Designing a nanobody against a bacterial HMA domain

This site on a bacterial HMA domain-containing protein asks a binder to cover a small hydrophobic patch ringed by charges. A helix presents leucine, isoleucine and alanine among several lysines, while the neighbouring loops offer aspartates and exposed backbone. A nanobody (VHH) has to shield the patch from water without leaving those polar groups unpartnered. Every structure and outcome here is a computational prediction, and none comes from an assay.

Target sequence: MQKNIYNLNNLTCEACIKLSKIKLSKIPGVHKVEIDSDGKTEVYAERIVPKEEVQEALSDTDYQVK

Starting nanobody sequence: QVQLVESGGRLVQTGGSLRLSCAASGDGFSRYYMGWFRQAPGKEREFVAAISRRGDTTYYADSVAGRFTISRDNAKNTVALQMNSLKPEDTAIYYCAAMRLGPSGDGDAYWGQGTQVTVSS

The predicted pose of the binder on its target:
């Protein structure tokens, strides 16, 4: 299980966090997503998930993956 | 900004169906992801379903997948939740939410006041 860490700036809305977790969970190989109150995002997957795939999963949002 | 009013909640029997509606007023309905959340007594508010801005992508909690269908009508500024095969554990206050999904100064979700759904055994 690979732990991948990213940051989503200004992700503080409870509903937005919950929906973002679900969107990221649909990335192939992802088993678990955790997002803290500062926007730190931990993606647990069977593989390394490139930042670009995380950004693509959120491409219909205004979030920027760092 | 947007104001949301839910309707359609009532008492139904186990196995029954119910359709909730959420009417939005204000600016920019089509720029929001729309969702339904629910809160049972003594529990935290939980995610139920969401639909993308254009309505082309839907998301469901595992507990409701296959039984509930979310839809939206951007011409009428409405969101609906069709609930089939209802169970007592679906009993909750259901809230409509509008989410921008982005870093903004007013990036919090907008919530309705809720509509009560009660499923009797």
């Amino acid at each position: 299980m690979q732990k991948n860490i990213y940051n989503l700036n200004n992700l503080t809305c409870e509903a937005c966090i919950k929906l973002s977790k679900i969107k990221l969970s649909k990335i192939p190989g992802v088993h678990k997503v955790e997002i803290d109150s500062d926007g730190k995002t931990e993606v647990y997957a069977e593989r390394i998930v490139p930042k670009e795939e995380v950004q693509e999963a959120l491409s219909d949002t205004d979030y920027q993956v760092k | 900004q947007v104001q949301l009013v839910e309707s359609g909640g009532r008492l139904v029997q186990t196995g029954g169906s119910l359709r909730l509606s959420c009417a939005a007023s204000g600016d920019g309905f089509s720029r929001y992801y729309m969702g339904w959340f629910r809160q049972a007594p003594g529990k935290e508010r939980e995610f139920v379903a969401a639909i993308s801005r254009r309505g082309d992508t839907t998301y469901y909690a595992d507990s409701v997948a296959g039984r509930f269908t979310i839809s939206r009508d951007n011409a009428k500024n409405t969101v609906a939740l069709q609930m089939n095969s209802l169970k007592p554990e679906d009993t909750a206050i259901y809230y409509c939410a509008a989410m921008r999904l982005g870093p903004s100064g007013d990036g919090d979700a907008y919530w309705g006041q809720g509509t009560q759904v009660t499923v009797s055994s």

Numbering runs sequentially along each chain, not by an antibody scheme. All edits are in the nanobody. Each design is made from, and compared with, the baseline, meaning the best design so far.

1. What comes of changing Tyr59 to Arg, Arg100 to Asn and Gly102 to Arg? Tyr59, in CDR2, lies against target Leu19, Ile22, Lys23 and Lys26 and hydrogen-bonds to Lys23. In CDR3, Arg100 has no lasting contact and Gly102 only grazes the target's loops. Predicted affinity is essentially unchanged, so the baseline stays. Arg102 forms a salt bridge with target Asp62, but Arg59 packs only against Ile22 and puts positive charge near Lys23. Gain and loss may cancel.

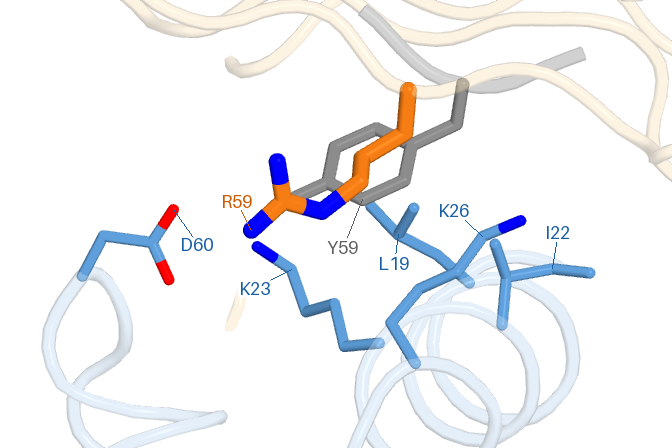
Tyr59 to Arg near target Leu19, Ile22, Lys23 and Lys26, with the old side chain gray, the new one orange and target residues blue. Each close-up shows one of several predicted models, with close polar atoms joined by dashes; the text follows the consensus of the predictions, so the two can differ.

2. How does the design respond to Tyr59 to Phe, Pro103 to Leu and Asp108 to Leu? Tyr59 covers the target helix, Pro103 rests on target Asn10, Asp62 and Tyr63, and Asp108 brushes Thr12 and Cys13. The edits are predicted to be tolerated, without gain, and are not kept. Phe59 retains most of the packing but loses the hydrogen bond to Lys23. Neither leucine finds much to touch, so the added hydrophobic surface probably goes unused.

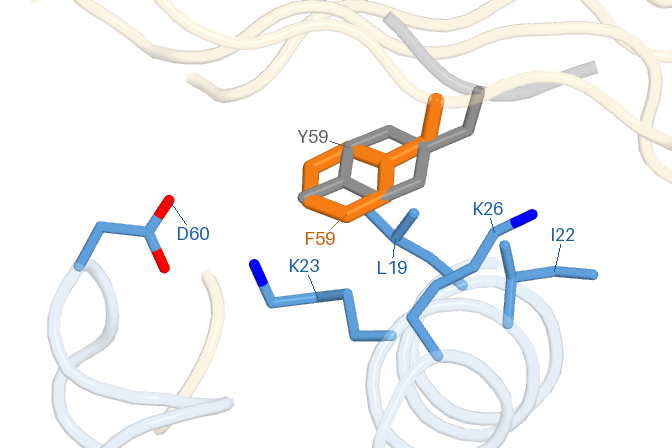
Tyr59 to Phe beside target Leu19, Ile22, Lys23 and Lys26.

3. What follows from Arg53 to Tyr with Gly102 to Gln? Arg53, in CDR2, hydrogen-bonds to the backbone of target Asp60, while Gly102 hardly meets the target. Predicted affinity rises, and this becomes the baseline. Tyr53 keeps the backbone bond and Gln102 packs against target Asp62. That added contact may help, though the edits are not tested apart.

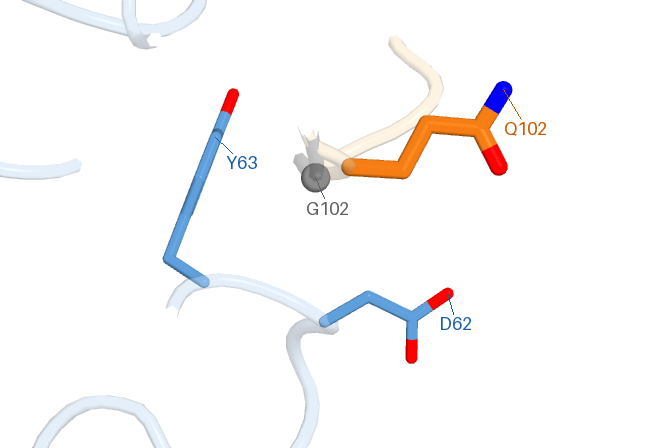
Gly102 to Gln beside target Asp62 and Tyr63.

4. What does Ala109 to Asp do alone? This CDR3 alanine skims target Cys13 and Ala15 at the start of the helix. The edit is predicted to improve binding and is carried forward. Asp109 packs on both residues and hydrogen-bonds to the backbone of target Glu14 and Ala15. The first turn of a helix exposes unpaired NH groups, and a short carboxylate probably caps them.

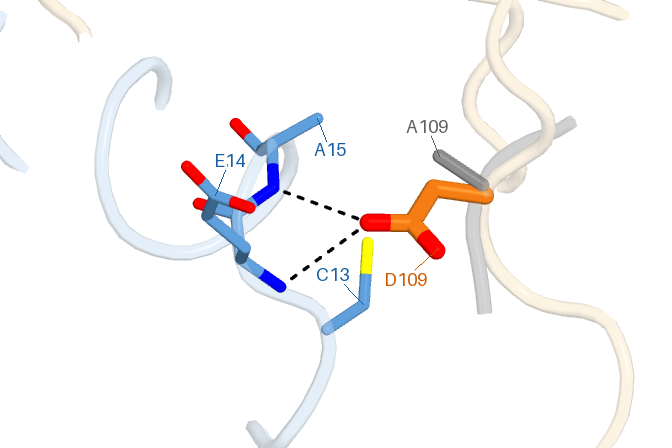
Ala109 to Asp beside target Cys13, Glu14 and Ala15.

5. What if Pro103 to Asn accompanies Asp109 to Ser? Pro103 now sits against target Asn9, Asp62 and Tyr63, and Asp109 bonds to the start of the helix. The predicted effect is negative, and both edits are dropped. Ser109 touches Cys13 without the backbone bonds, while Asn103 trades proline's packing for a backbone hydrogen bond to target Asp62. Either loss could matter.

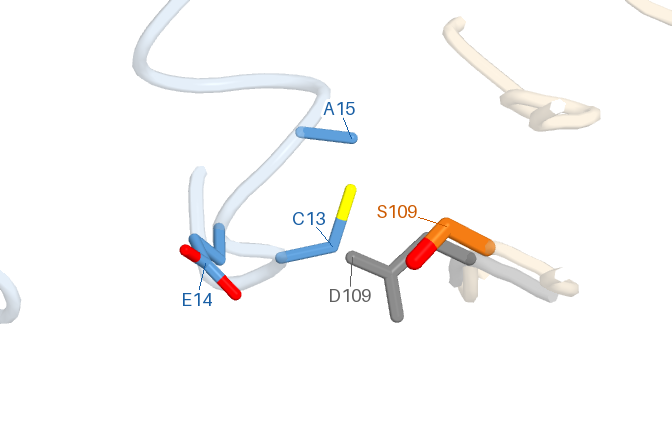
Asp109 to Ser beside target Cys13, Glu14 and Ala15.

6. How do Tyr53 to Arg, Tyr59 to Asn and Pro103 to Tyr act together? Tyr53 bonds to the backbone of target Asp60, Tyr59 spans the helix from Leu19 to Lys26, and Pro103 lies on the loops. Predicted affinity rises sharply, giving a new baseline. The restored Arg53 forms a salt bridge with target Asp62, and the smaller Asn59 still packs on Leu19 and bonds to Lys23. Tyr103 pairs backbone to backbone with target Asp62 and packs against Tyr63 and Gln64. Nanobody Gln102 leaves Asp62 for a backbone bond to target Asn10. A better-seated CDR3 is plausible, but the credit belongs to the set.

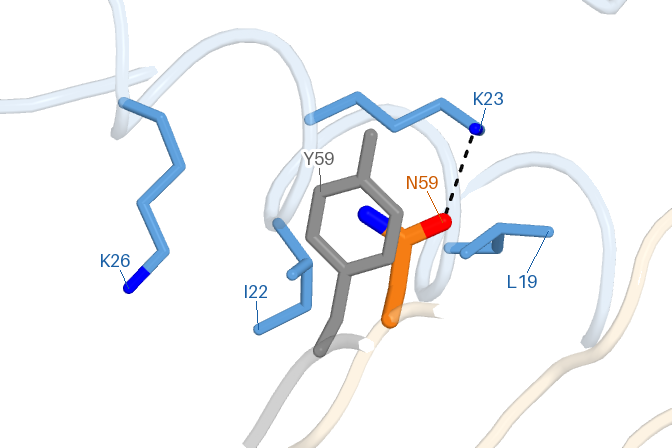
Tyr59 to Asn beside target Leu19, Ile22, Lys23 and Lys26.

7. What is the effect of Tyr103 to Gly? The tyrosine lies on target Tyr63 and Gln64, its backbone paired with Asp62. The edit is predicted to be very damaging and is not kept. Gly103 makes only a backbone bond to target Asn10, and nanobody Arg53 loses its salt bridge. As the sole edit, it shows that Tyr103 matters in this model, probably by holding the loop in register as well as by packing.

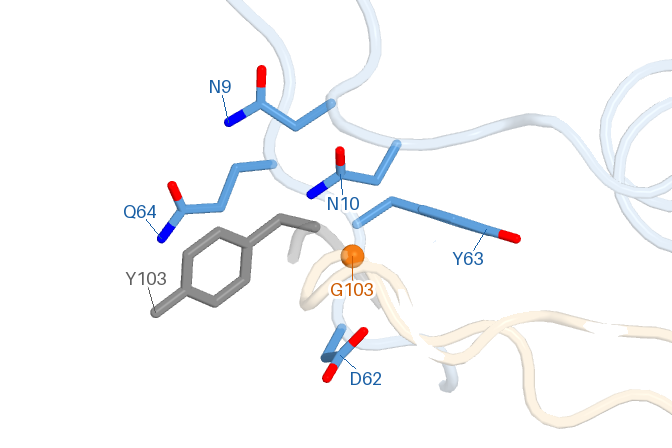
Tyr103 to Gly among target Asn10, Asp62, Tyr63 and Gln64.

8. Where do Asn59 to Asp and Asp109 to Ile lead? Asn59 contacts target Leu19 and Lys23, while Asp109 bonds to the helix backbone close to the like charge of Glu14. Predicted affinity falls steeply, and the baseline stands. No reliable binding pose emerges, so new contacts cannot be read. Isoleucine cannot cap a helix with its side chain, and a charge beside Leu19 may also be costly.

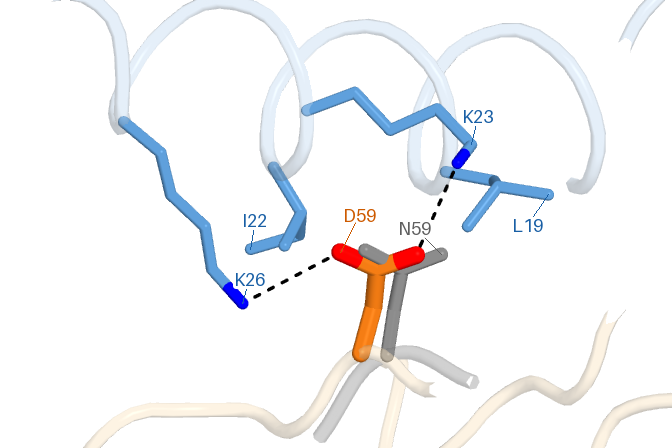
Asn59 to Asp with target Leu19, Ile22, Lys23 and Lys26.

9. What does Ser104 to Arg change? This CDR3 serine has only glancing contact with target Asn10. The predicted effect is neutral, and the serine stays. Arg104 makes the same faint contact, suggesting that the side chain points mostly into solvent.

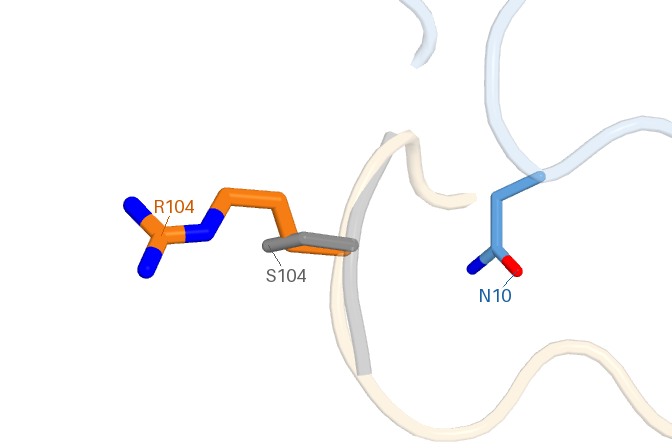
Ser104 to Arg near target Asn10.

10. How does the interface take Thr57 to Tyr and Asp106 to His? Thr57, in CDR2, rests against target Asp60, and Asp106, in CDR3, brushes Asn10. The pair is predicted to impair binding severely and is set aside. The complex cannot be modelled with confidence. A ring at 57 might crowd the interface, or Asp106 might help shape its loop, but the contacts do not settle this.

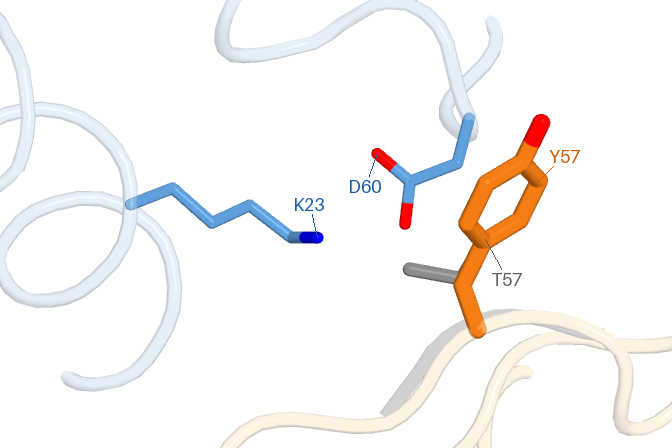
Thr57 to Tyr, laid onto the earlier design's pose, with target Lys23 and Asp60.

11. What results from Asn59 to Tyr with Gln102 to Ser? Asn59 meets target Leu19 and Lys23, and Gln102 makes a backbone bond to Asn10. The predicted effect is strongly negative, so neither edit is kept. Tyr59 bonds to Lys23 and regains Ile22, but nanobody Tyr33 loses its bond to Lys23 and its packing on target Asp60. Ser102 barely reaches the target. The ring that served earlier baselines may disturb this arrangement, or the loss of Gln102 may be responsible.

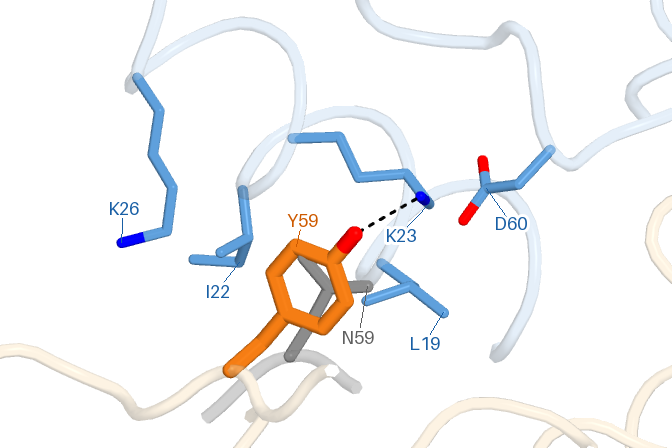
Asn59 to Tyr beside target Leu19, Ile22, Lys23 and Asp60.

12. What about Asn59 to Ser and Asp108 to Glu? Asn59 hydrogen-bonds to target Lys23 and packs on Leu19, whereas Asp108 just grazes Cys13. Predicted affinity falls a long way, leaving the baseline in place. There is no dependable pose to inspect. Serine may be too short to do asparagine's job, although an effect of Glu108 cannot be excluded.

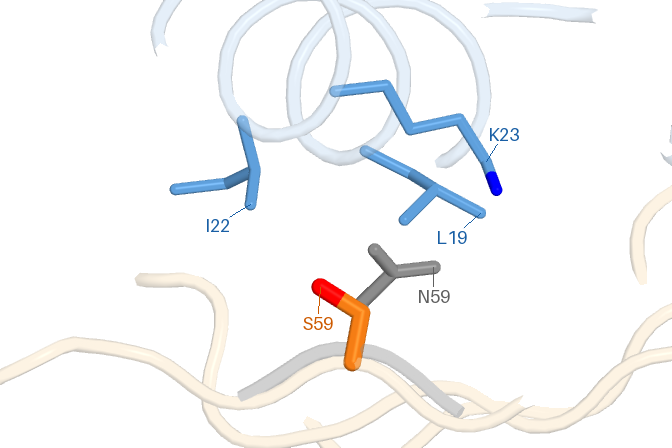
Asn59 to Ser, laid onto the earlier design's pose, with target Leu19, Ile22 and Lys23.

13. What happens with Tyr33 to Lys, Asn59 to Thr and Tyr103 to Asn? Tyr33, in CDR1, packs on target Leu19 and Asp60 and hydrogen-bonds to Lys23 and Asp60. Asn59 shares Leu19 and Lys23, and Tyr103 lies along the loop from Asp62 to Gln64. The combination is predicted to be highly damaging and is discarded. No convincing pose is found. Lys33 could bring positive charge against Lys23, but with both aromatic rings gone and position 59 altered, no single cause stands out.

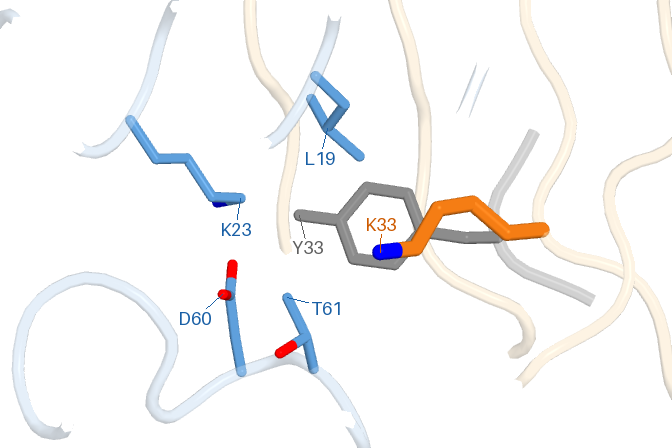
Tyr33 to Lys with target Leu19, Lys23, Asp60 and Thr61.

14. How does CDR3 respond to Ala97 to Ser, Leu101 to Asn and Gly105 to Asp? Ala97 skims target Ala15, and Gly105 makes a backbone bond to Asn10. Leu101 nestles among target Cys16, Thr61 and Tyr63, its backbone paired with Asp62. These edits are predicted to impair binding greatly and are dropped. The pose becomes uncertain. A polar amide probably suits leucine's niche poorly, and replacing glycine may restrict the loop.

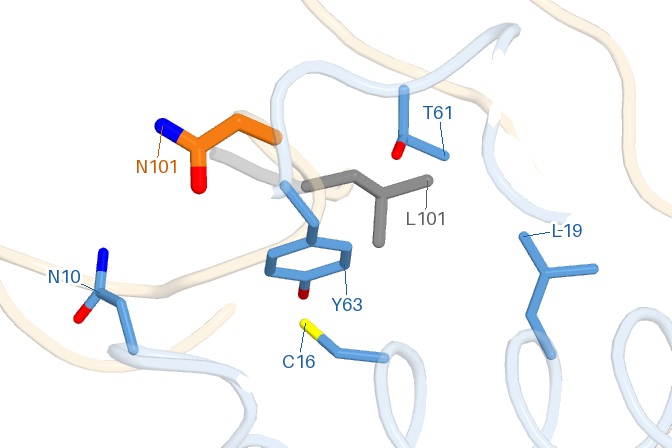
Leu101 to Asn, laid onto the earlier design's pose, with target Cys16, Leu19, Thr61 and Tyr63.

15. What do Ala50 to Thr, Tyr103 to Trp and Asp108 to Ser bring? Ala50, in CDR2, touches target Leu19, Tyr103 engages Asp62, Tyr63 and Gln64, and Asp108 brushes Cys13. Predicted affinity falls markedly, and the baseline holds. Thr50 and Ser108 keep their predecessors' contacts, though nanobody Asn59 comes off Leu19. Trp103 reaches target Asn9, Asn10 and Gln64 but gives up Tyr63 and the pairing with Asp62. The larger ring may shift the loop, and Thr50 may contribute too.

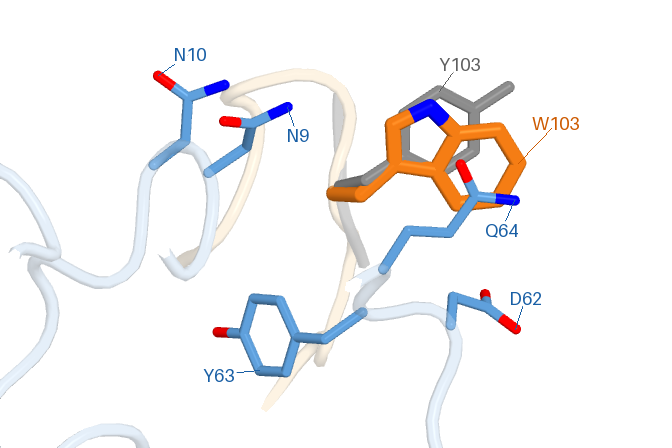
Tyr103 to Trp among target Asn9, Asn10, Asp62, Tyr63 and Gln64.

16. What difference does Asp109 to Glu make? Asp109 packs on target Cys13 and Ala15 and bonds to the backbone of Glu14 and Ala15. The predicted effect is sharply negative, so aspartate stays. Glu109 keeps those bonds and the same charge, but packs on Glu14 in place of Ala15. Nanobody Thr57, Asn59 and Gln102 also lose contacts. The extra methylene probably allows capping only by nudging the rest of the binder out of position.

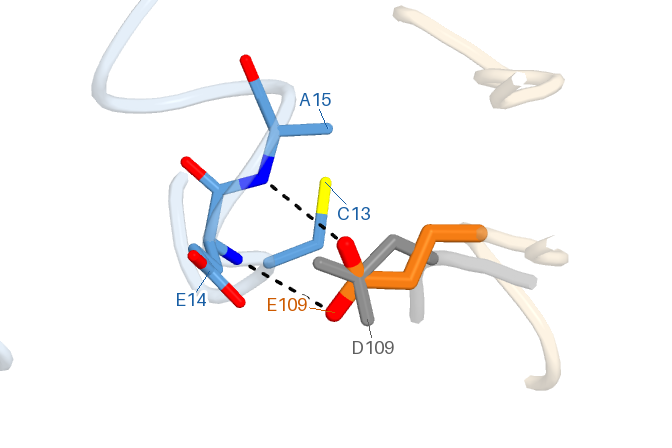
Asp109 to Glu beside target Cys13, Glu14 and Ala15.

17. What follows Met99 to Gly, Gly105 to Ser and Gly107 to Pro in CDR3? Met99 covers target Ala15 and Cys16, Gly105 bonds to Asn10 through the backbone, and Gly107 passes lightly over Asn10, Thr12, Cys13 and Cys16. The set is predicted to be severely damaging and is not adopted. The model cannot place the binder reliably. Removing methionine may leave a gap, while serine and proline may forbid loop shapes that glycine allows.

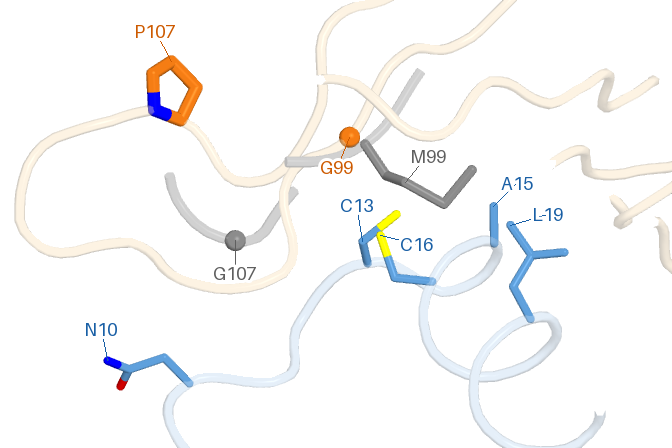
Met99 to Gly and Gly107 to Pro with target Asn10, Cys13, Ala15 and Cys16.

18. How does the design fare with Tyr33 to Val and Gly107 to Ser? Tyr33 links target Leu19, Lys23 and Asp60, while Gly107 makes only faint contacts. Predicted affinity falls substantially, and the edits are left behind. Val33 packs on target Cys16 and Leu19 without hydrogen bonds, and Ser107 has no steady partner. The binder shifts: its Asp56 pairs with target Lys23 but nears the like charge of Asp60, and its framework Phe37 and Arg45 lose contacts with the helix. Tyr33 may be what fixes the orientation.

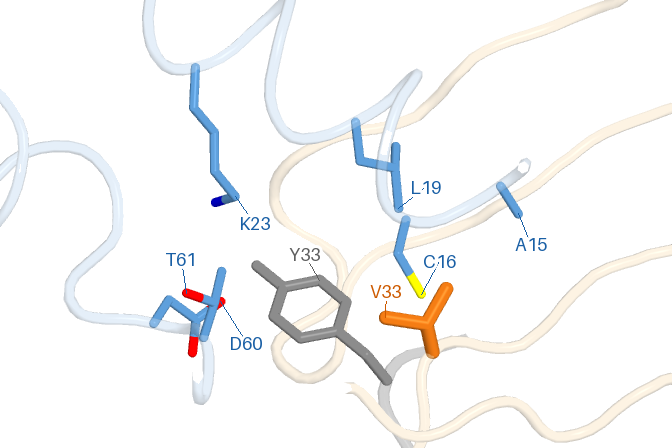
Tyr33 to Val near target Cys16, Leu19, Lys23 and Asp60.

19. What if Tyr33 to Val is paired with Tyr103 to Asn? Tyr33 bonds to target Lys23 and Asp60 over Leu19, and Tyr103 holds the loop from Asp62 to Gln64. The pair is predicted to impair binding heavily and is not kept. Val33 again settles on target Cys16 and Leu19, Asn103 moves to Thr12, and the binder shifts with the same framework losses. The recurrence points to the shared Val33 as the likely cause of the shift.

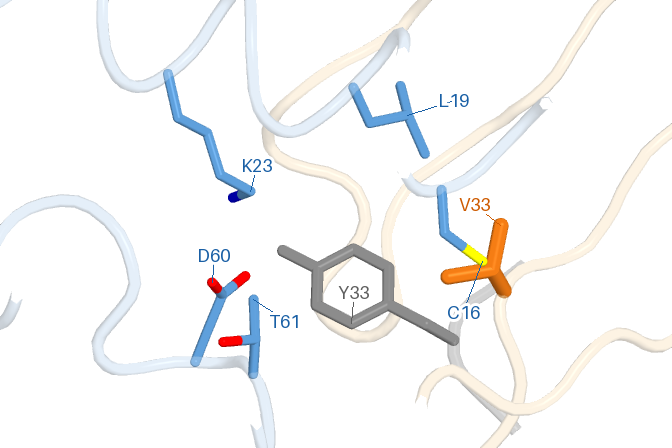
Tyr33 to Val near target Cys16, Leu19, Lys23, Asp60 and Thr61.

The best overall is design 6, with a confidently modelled interface and predicted affinity far above the start. Its net edits are Tyr59 to Asn, Gly102 to Gln, Pro103 to Tyr and Ala109 to Asp, with position 53 back at Arg.

Final nanobody sequence: QVQLVESGGRLVQTGGSLRLSCAASGDGFSRYYMGWFRQAPGKEREFVAAISRRGDTTNYADSVAGRFTISRDNAKNTVALQMNSLKPEDTAIYYCAAMRLQYSGDGDDYWGQGTQVTVSS

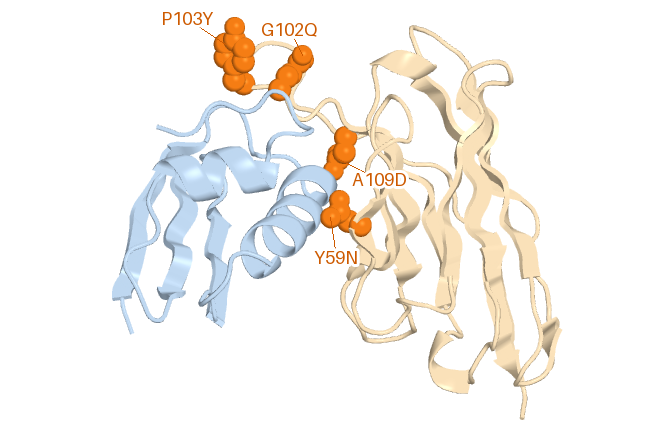
The whole final complex, with the target pale blue, the binder pale orange and side chains that differ from the start as orange spheres.

What does this target want from a binder? The predictions favor nonpolar cover for its helix around Ala15, Cys16, Leu19 and Ile22, supplied by nanobody Phe37, Phe47, Ala50, Met99, Leu101 and Trp111. At the rim they favor matched polar partners: nanobody Tyr33 and Asn59 for target Lys23, Tyr33 also for Asp60, Arg53 for target Asp62, and Arg45 for Glu14. The nanobody's own Asp62 pairs with target Lys26.

The clearest preferences, each backed by single edits, are a short carboxylate at nanobody position 109 to cap the helix, and tyrosine at 103 to lie on target Tyr63 and Gln64 with its backbone paired to Asp62. Position 104 tolerates arginine without gain. The predictions argue against lengthening Asp109 or removing the ring at 103. Less firmly, since the edits come in groups, they argue against replacing Tyr33, Asn59 or Gln102, stripping the hydrophobic side chains at 99 and 101, enlarging Thr57, or filling in the glycines at 105 and 107.